The target was a PIN domain-containing protein from Psychrobacter.

Target sequence: MADICILDTSIILNILNVPNKNQNRVEVLDEFKTYAESNCRFIIPLVVAVEVGNHISQNGNGDTRREIAKQFVDMMQKTFDGSSPFEISNFDLKLEWRNWINEFIVRAGQNKTATKPNEGMSLTDLSIIKEYEDIQDKNKANRNKHVQVFIWSLDSDLIHYGHSY

Starting binder sequence: SRARFRRQLAIIRRLVSGHARRNPGVSPADLSDVFIELFLHFMFTSDSEDDEADGRAMHNALIRQR

The predicted pose of the binder on its target:
Amino acid sequence: MADICILDTSIILNILNVPNKNQNRVEVLDEFKTYAESNCRFIIPLVVAVEVGNHISQNGNGDTRREIAKQFVDMMQKTFDGSSPFEISNFDLKLEWRNWINEFIVRAGQNKTATKPNEGMSLTDLSIIKEYEDIQDKNKANRNKHVQVFIWSLDSDLIHYGHSY
Amino acid sequence: SRARFRRQLAIIRRLVSGHARRNPGVSPADLSDVFIELFLHFMFTSDSEDDEADGRAMHNALIRQR
């Protein structure tokens, strides 16, 4: 099996060139090429897709917002048709949130880092981590140690979720 | 579900590799740029059902710019 790559919001915003959210686009596109060449599966959590859409409608002038929204919609339609490198995760949010949404109480109240004491974990970040953990648990259950899964992110809090399990 | 994407990626590899062989002085950065532009074309712009012809046409346009 190829590696599994779970995308966070900032990665997709860079790929789509969203104004003020595109500072790392060159790096992200180079990584995208590298992962695609290694036959990586690109998984987009549904909560991430929603967040991307929100950022598109909130950045740039009306013409730019419309153009990028069209590109995002075209990408999503190709994804649904099996014509893109992406898959929308089949993570059933209603069932999954029922199982672990209470954890958000603790995570929202904890500081993300010692240097950012007024910021807790977002619900999107928690959802991404839970998608990662679900895949890792399935890998361990199947004794399939040659498949690597990681979170593709620019956020230092998320980049350490990788193949160590 | 990803079979078409894998075929598109194979087309891109062939086109970029062929370009590199015909032009041994082309920089790795230029080859990477051509690869990425073809990739973005298939993902966001292409509405063709003939990926081979579409990819070749876009590739030829990209190398003419360079």

All structures and binding outcomes described here were computed, and none was measured.

## Trial 1: R6H and F39G

According to the structural model, R6H and F39G together decreased binding relative to the starting design, which served as the first reference. Binder F39, in helix 2, had rested against target F32 and A36, while R6, in helix 1, only grazed target N39. The variant could not be placed reliably on the target. Glycine removes side-chain packing and tends to destabilize helices, a plausible cause, although the two effects were not separated.

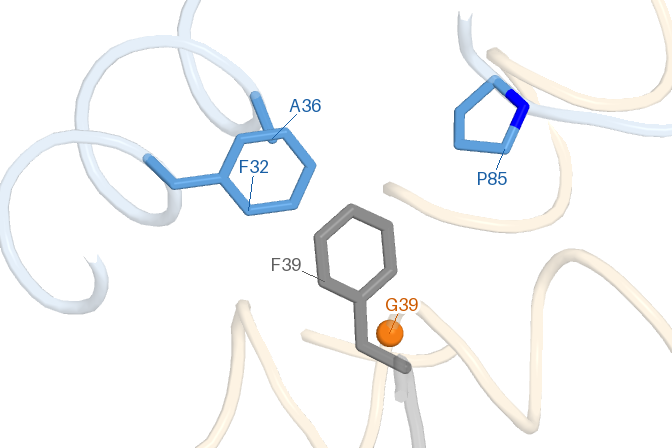
F39G near target F32, A36 and P85, with the old side chain in gray, the new residue in orange and target residues in blue. Each close-up shows one of several predicted models, with close polar atoms joined by dashes; some don't hold up in repeat predictions, and the text doesn't count them.

## Trial 2: F39Y

The model suggested that F39Y likely diminished binding, so it was set aside. No dependable arrangement of the complex emerged. Tyrosine differs from phenylalanine by one hydroxyl group, so the nonpolar site at target F32 and A36 apparently had little tolerance for added length or polarity.

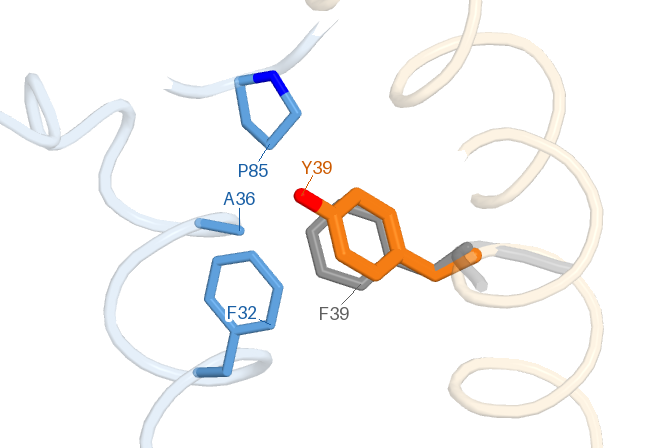
F39Y beside target F32, A36 and P85.

## Trial 3: F44A

With F44A, the binder was predicted to grip the target about as well as the reference, which was retained. At the end of helix 2, F44 had touched target I15, L16, Q71 and M75, whereas alanine scarcely reached target D74. The binder shifted, bringing its S32 against target L29 and its F35 against target F32, while its R2, F39 and M43 each lost some packing. The new contacts may have offset the losses.

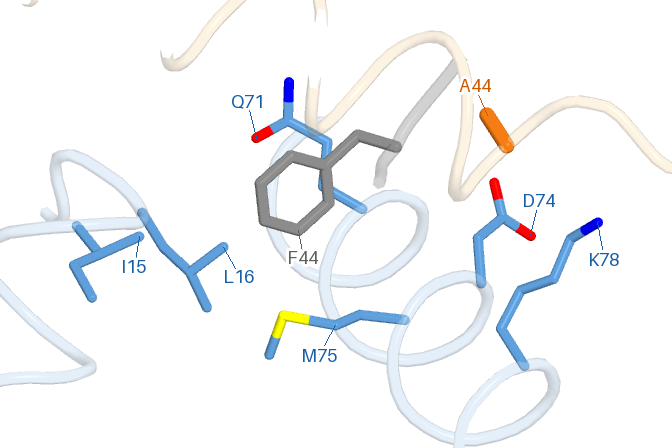
F44A among target I15, L16, Q71, D74 and M75.

## Trial 4: S1E and S46W

Judged against the reference, S1E and S46W conferred no appreciable change in predicted binding, and neither loop substitution was kept. Binder position 1 lost its faint contact with target G82 and S83. W46 lay against target Q77 and K78, and the backbone hydrogen bond to that lysine now came from binder T45 instead of S46. Binder F44 lost contact with target I15, so gains and losses perhaps cancelled.

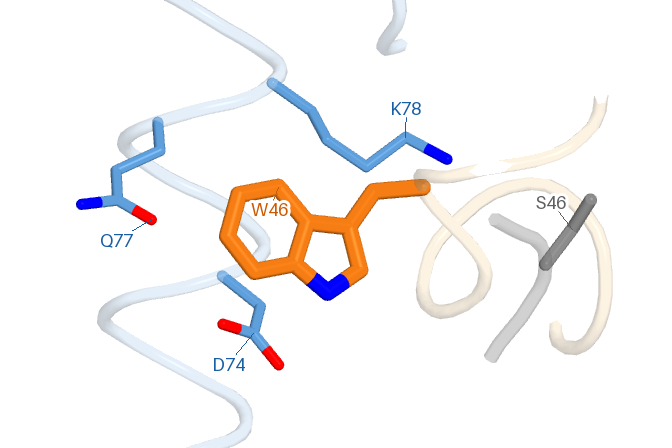
S46W near target D74, Q77 and K78, with the old binder superimposed on the new pose.

## Trial 5: F35Q

For the F35Q variant, computed affinity fell, and the reference stood. In helix 2, F35 had lain against target K33 and E37; with glutamine, the binder's placement became uncertain. Lysine and glutamate carry their charges on nonpolar stems, which an aromatic ring probably covered better than a polar amide could.

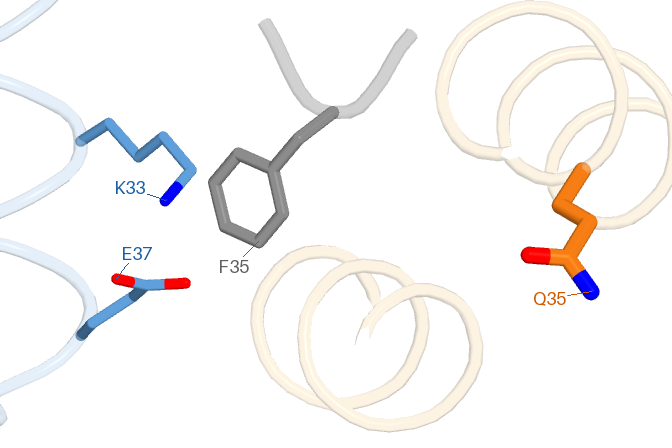
F35Q beside target K33 and E37, with the variant superimposed on the earlier design's pose.

## Trial 6: R2F and F39Y

In the structural model, R2F combined with F39Y decreased binding, and both were dropped. Binder R2, in the opening loop, had formed a salt bridge with target E87, a hydrogen bond to the backbone of target C40, and a contact with target R41. The variant had no well-defined bound position. Because F39Y had been unfavorable alone, this result revealed little about R2F.

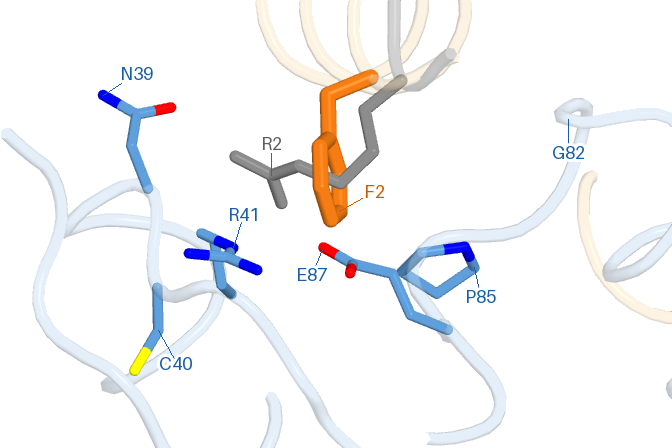
R2F near target C40, R41 and E87.

## Trial 7: F39M

From what the model showed, F39M likely enhanced binding by a large margin. Methionine preserved the contact with target F32 and reached target K33 in place of A36, which now met binder L9. A flexible, unbranched, nonpolar side chain may have fitted this site more comfortably than a rigid ring, while leaving room for helix 1. The variant became the reference.

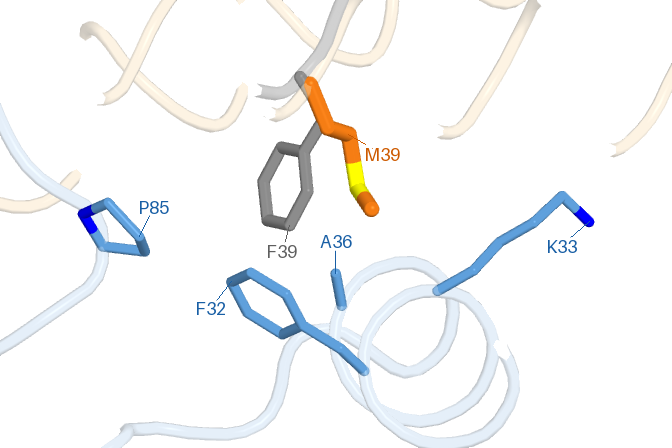
F39M among target F32, K33, A36 and P85.

## Trial 8: S1N and S46W

With S1N and S46W, the binder's modelled grip stayed about the same, and neither was carried forward. Binder N1 only brushed target G82 and E87. W46 lay along target D74, Q77 and K78 and formed a hydrogen bond with the aspartate. As in trial 4, binder T45 took over the backbone bond to target K78, and binder F44 parted from target I15. A larger contact surface at position 46 again came with no predicted advantage.

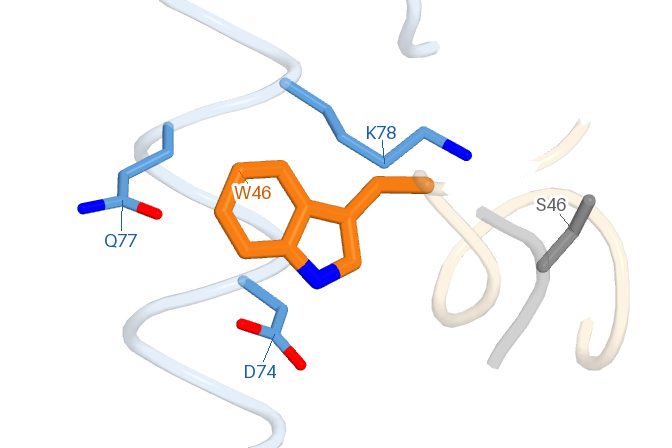
S46W beside target D74, Q77 and K78, with the old binder overlaid on the new pose.

## Trial 9: M39E

Compared with the reference, M39E conferred greatly diminished binding in the model and was discarded. Methionine had nestled against target F32 and K33, but the glutamate variant yielded no trustworthy complex. The cost of stripping water from a carboxylate beside target F32 probably outweighed any attraction to the neighboring lysine.

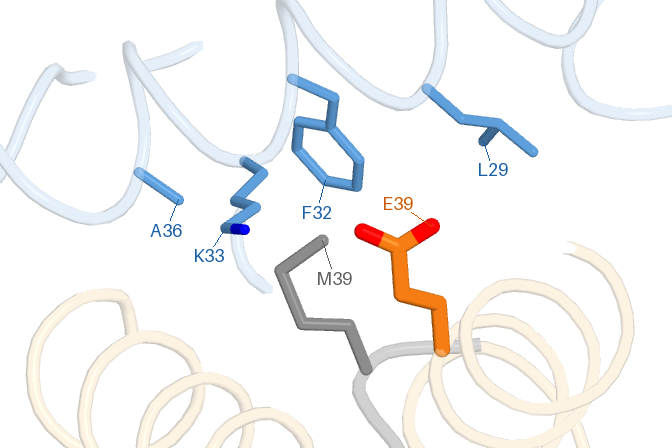
M39E near target L29, F32, K33 and A36.

## Trial 10: R4H

For the R4H variant, predicted affinity stayed level, leaving the reference in place. In helix 1, R4 had made only glancing contact with target S83, and histidine settled more fully against it. Closer contact with this small loop residue appeared to be worth little.

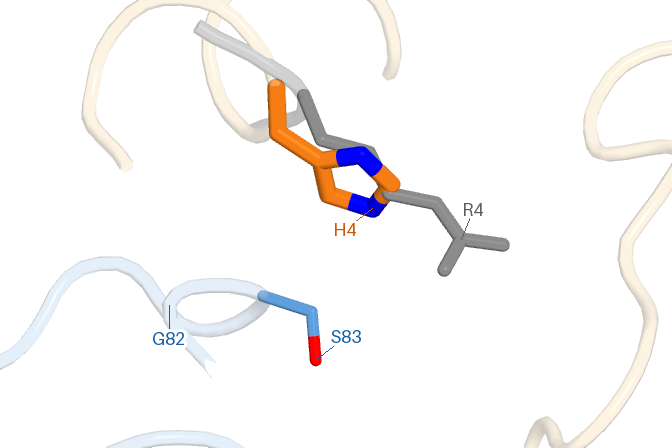
R4H beside target G82 and S83.

## Trial 11: I36T and M39K

According to the model, I36T and M39K together sharply decreased binding, so neither was retained. Binder I36 had contacted target L29 and K33, one helical turn from where M39 met target F32 and K33. The variant could not be positioned with confidence. Both substitutions made this face of helix 2 more polar, and their shares of the loss were unknown, but the result agreed with trial 9 in suggesting that charge suited position 39 poorly.

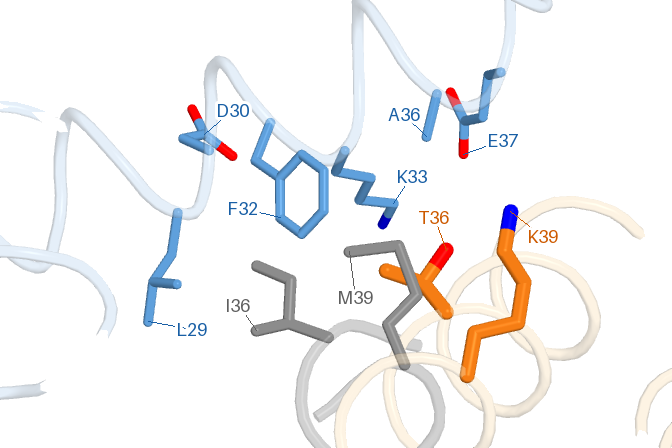
I36T and M39K facing target L29, F32, K33 and A36.

## Trial 12: F44Y

The model indicated that F44Y likely had no effect on binding, and phenylalanine was kept. Tyrosine still touched target L16, Q71 and M75 but no longer I15, and binder M43 lost contact with target P85. Together with F44A, this suggested that position 44 was permissive: it accepted the same hydroxyl group that had been unfavorable at position 39.

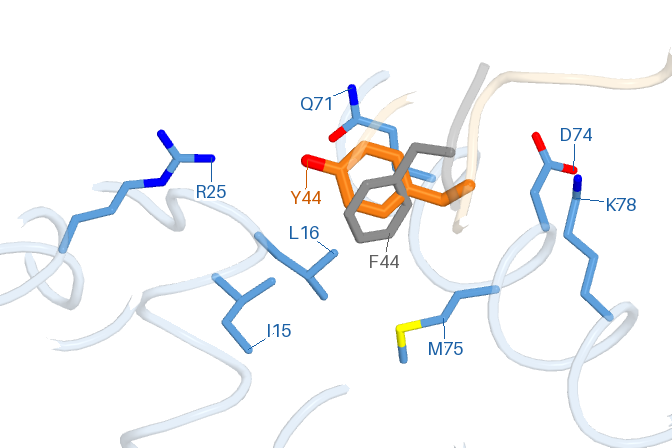
F44Y among target I15, L16, Q71 and M75.

## Trial 13: R2Y and F5K

With R2Y and F5K, the binder was expected to grip the target far worse, and the pair was rejected. Binder R2 had paired with target E87, and F5, in helix 1, had covered target A36 and P85. No reliable binding mode remained. Placing lysine on that nonpolar patch was plausibly costly, but the tyrosine could also have contributed.

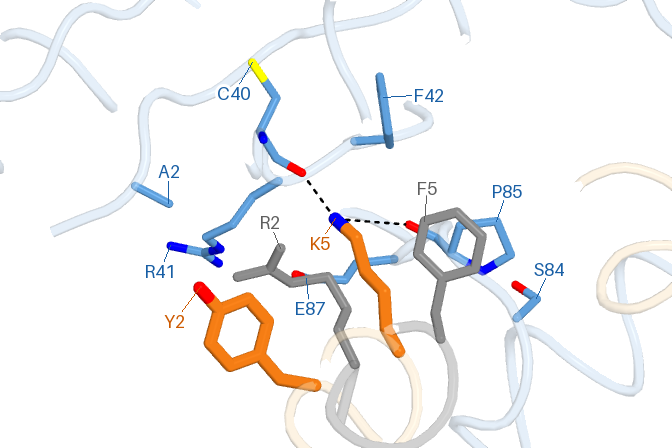
R2Y and F5K near target R41, S84, P85 and E87.

## Trial 14: R2W

Judged against the reference, R2W conferred diminished predicted binding and was not adopted. Tryptophan still leaned on target R41 and removed the close approach of two positive charges. However, the salt bridge to target E87 disappeared, as did the backbone hydrogen bond from binder F42 to target K78. The bulky ring seemingly gave up polar interactions without supplying replacements.

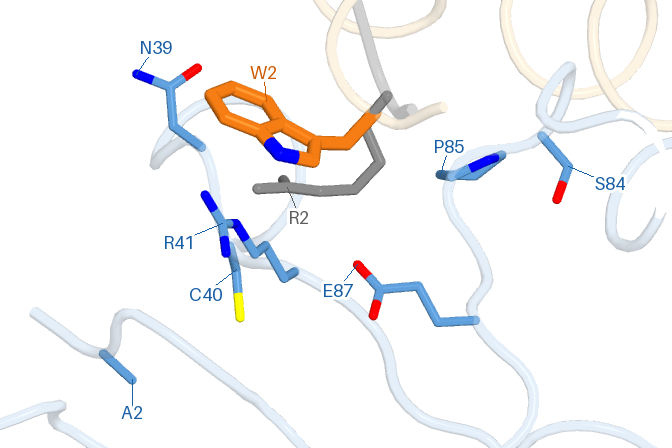
R2W beside target C40, R41 and E87.

## Trial 15: R2N and S46P

For the variant carrying R2N and S46P, computed affinity rose. Binder N2 gave up the salt bridge to target E87 but escaped the like charge of target R41, hydrogen-bonding instead to the backbone of target G82 and lying against S83 and S84 in the same loop.

P46 hardly touched target K78, but binder T45 gained a backbone hydrogen bond to it, and binder D47 gained both a salt bridge to it and a hydrogen bond to target S83. Proline may have held the binder's loop in a helpful shape, although neither substitution could be credited alone. Both entered the reference.

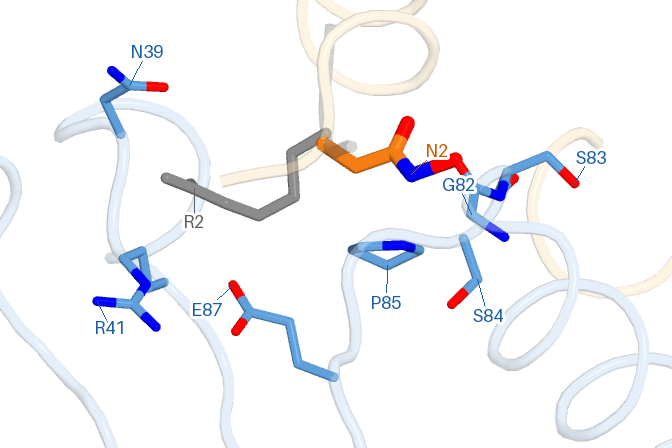
R2N near target R41, G82, S83, S84 and E87.

## Trial 16: L40H and F44Y

In the structural model, L40H with F44Y greatly decreased binding, and the reference was unchanged. In helix 2, L40 had packed against target L29, whereas histidine only skimmed target I15, R25 and L29. Y44 made the same contacts as in trial 12, and binder N2 lost touch with target S83. Since F44Y alone had been neutral in the previous reference, the polar histidine was the likelier cause, though a joint effect remained possible.

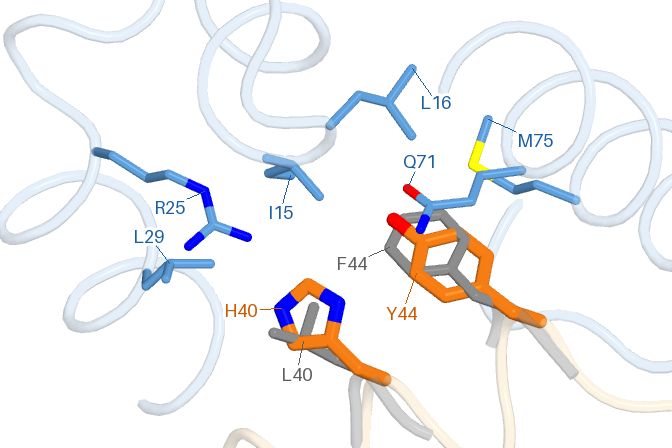
L40H and F44Y among target I15, L16, R25, L29, Q71 and M75.

## Trial 17: A61Q

By the model's account, A61Q likely had no effect on binding, and it was not kept. Neither residue at this helix 3 position made lasting contact with the target, which probably explained the tolerance. A hydrogen bond from binder R6 to target N39 was lost without evident cost.

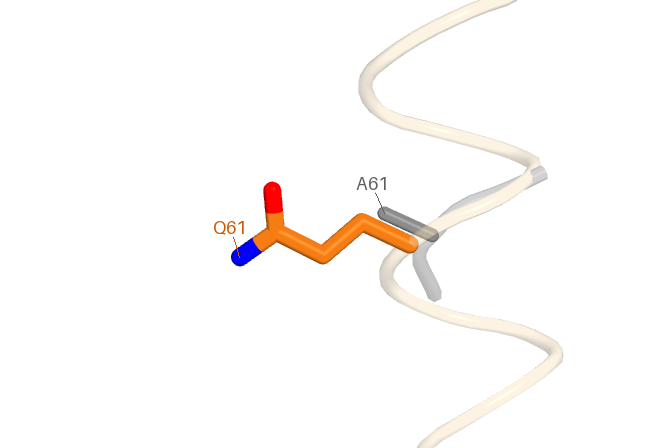
A61Q, with no target residue close enough to be drawn.

## Trial 18: F5W

With F5W, the binder was predicted to grip the target better. The larger ring stayed on target P85 and exchanged contact with target A36 for S84, while binder M39 picked up target A36. Tryptophan may have covered the target's loop more fully as methionine took over the adjacent surface. The substitution was carried forward.

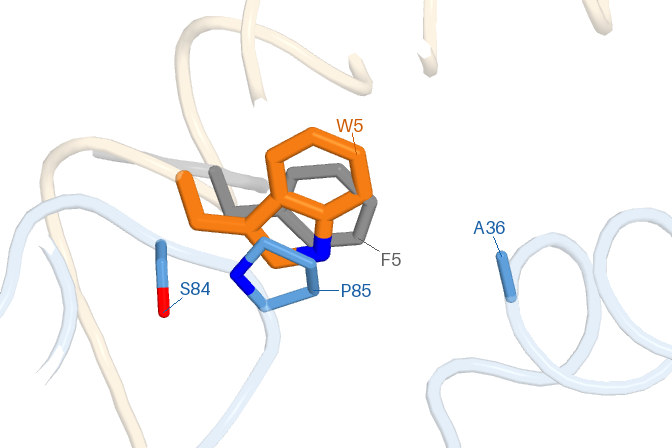
F5W beside target A36, S84 and P85.

## The resulting design

The best design overall combined R2N, F5W, F39M and S46P. It was predicted to bind far better than the starting design, and its interface was modelled with confidence.

Final binder sequence: SNARWRRQLAIIRRLVSGHARRNPGVSPADLSDVFIELMLHFMFTPDSEDDEADGRAMHNALIRQR

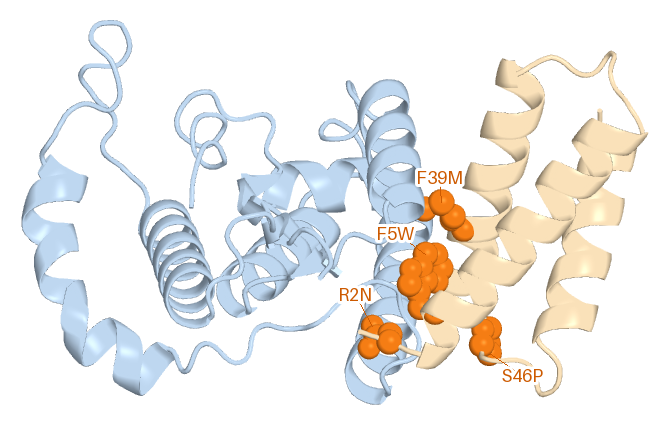
The whole final complex, with the target in pale blue, the binder in pale orange and the side chains that differ from the start as orange spheres.

## What the predictions favored

The predictions favored a nonpolar face on binder helix 2, laid along the target helix bearing L29, F32, K33, A36 and E37. Binder position 39 gave the clearest preference: methionine far outperformed phenylalanine, while tyrosine, glutamate and the paired variants containing glycine or lysine fared poorly. Phenylalanine was preferred to glutamine at position 35. Paired substitutions also argued, less directly, for keeping positions 36 and 40 aliphatic.

Against the target loop from G82 to E87, the models favored a large aromatic residue at binder position 5, and a small hydrogen-bonding residue at position 2 in combination with proline at 46. In that combination, the binder's T45 backbone and D47 side chain engaged target K78. Binder M43 contacted target F32, P85 and F86 but was never varied, while binder positions 1, 4, 44 and 61 tolerated the substitutions tried. On this computed evidence, the features to avoid were polar or charged groups on the central face of helix 2, a bulky aromatic at position 2 and, less certainly, a charge at position 5.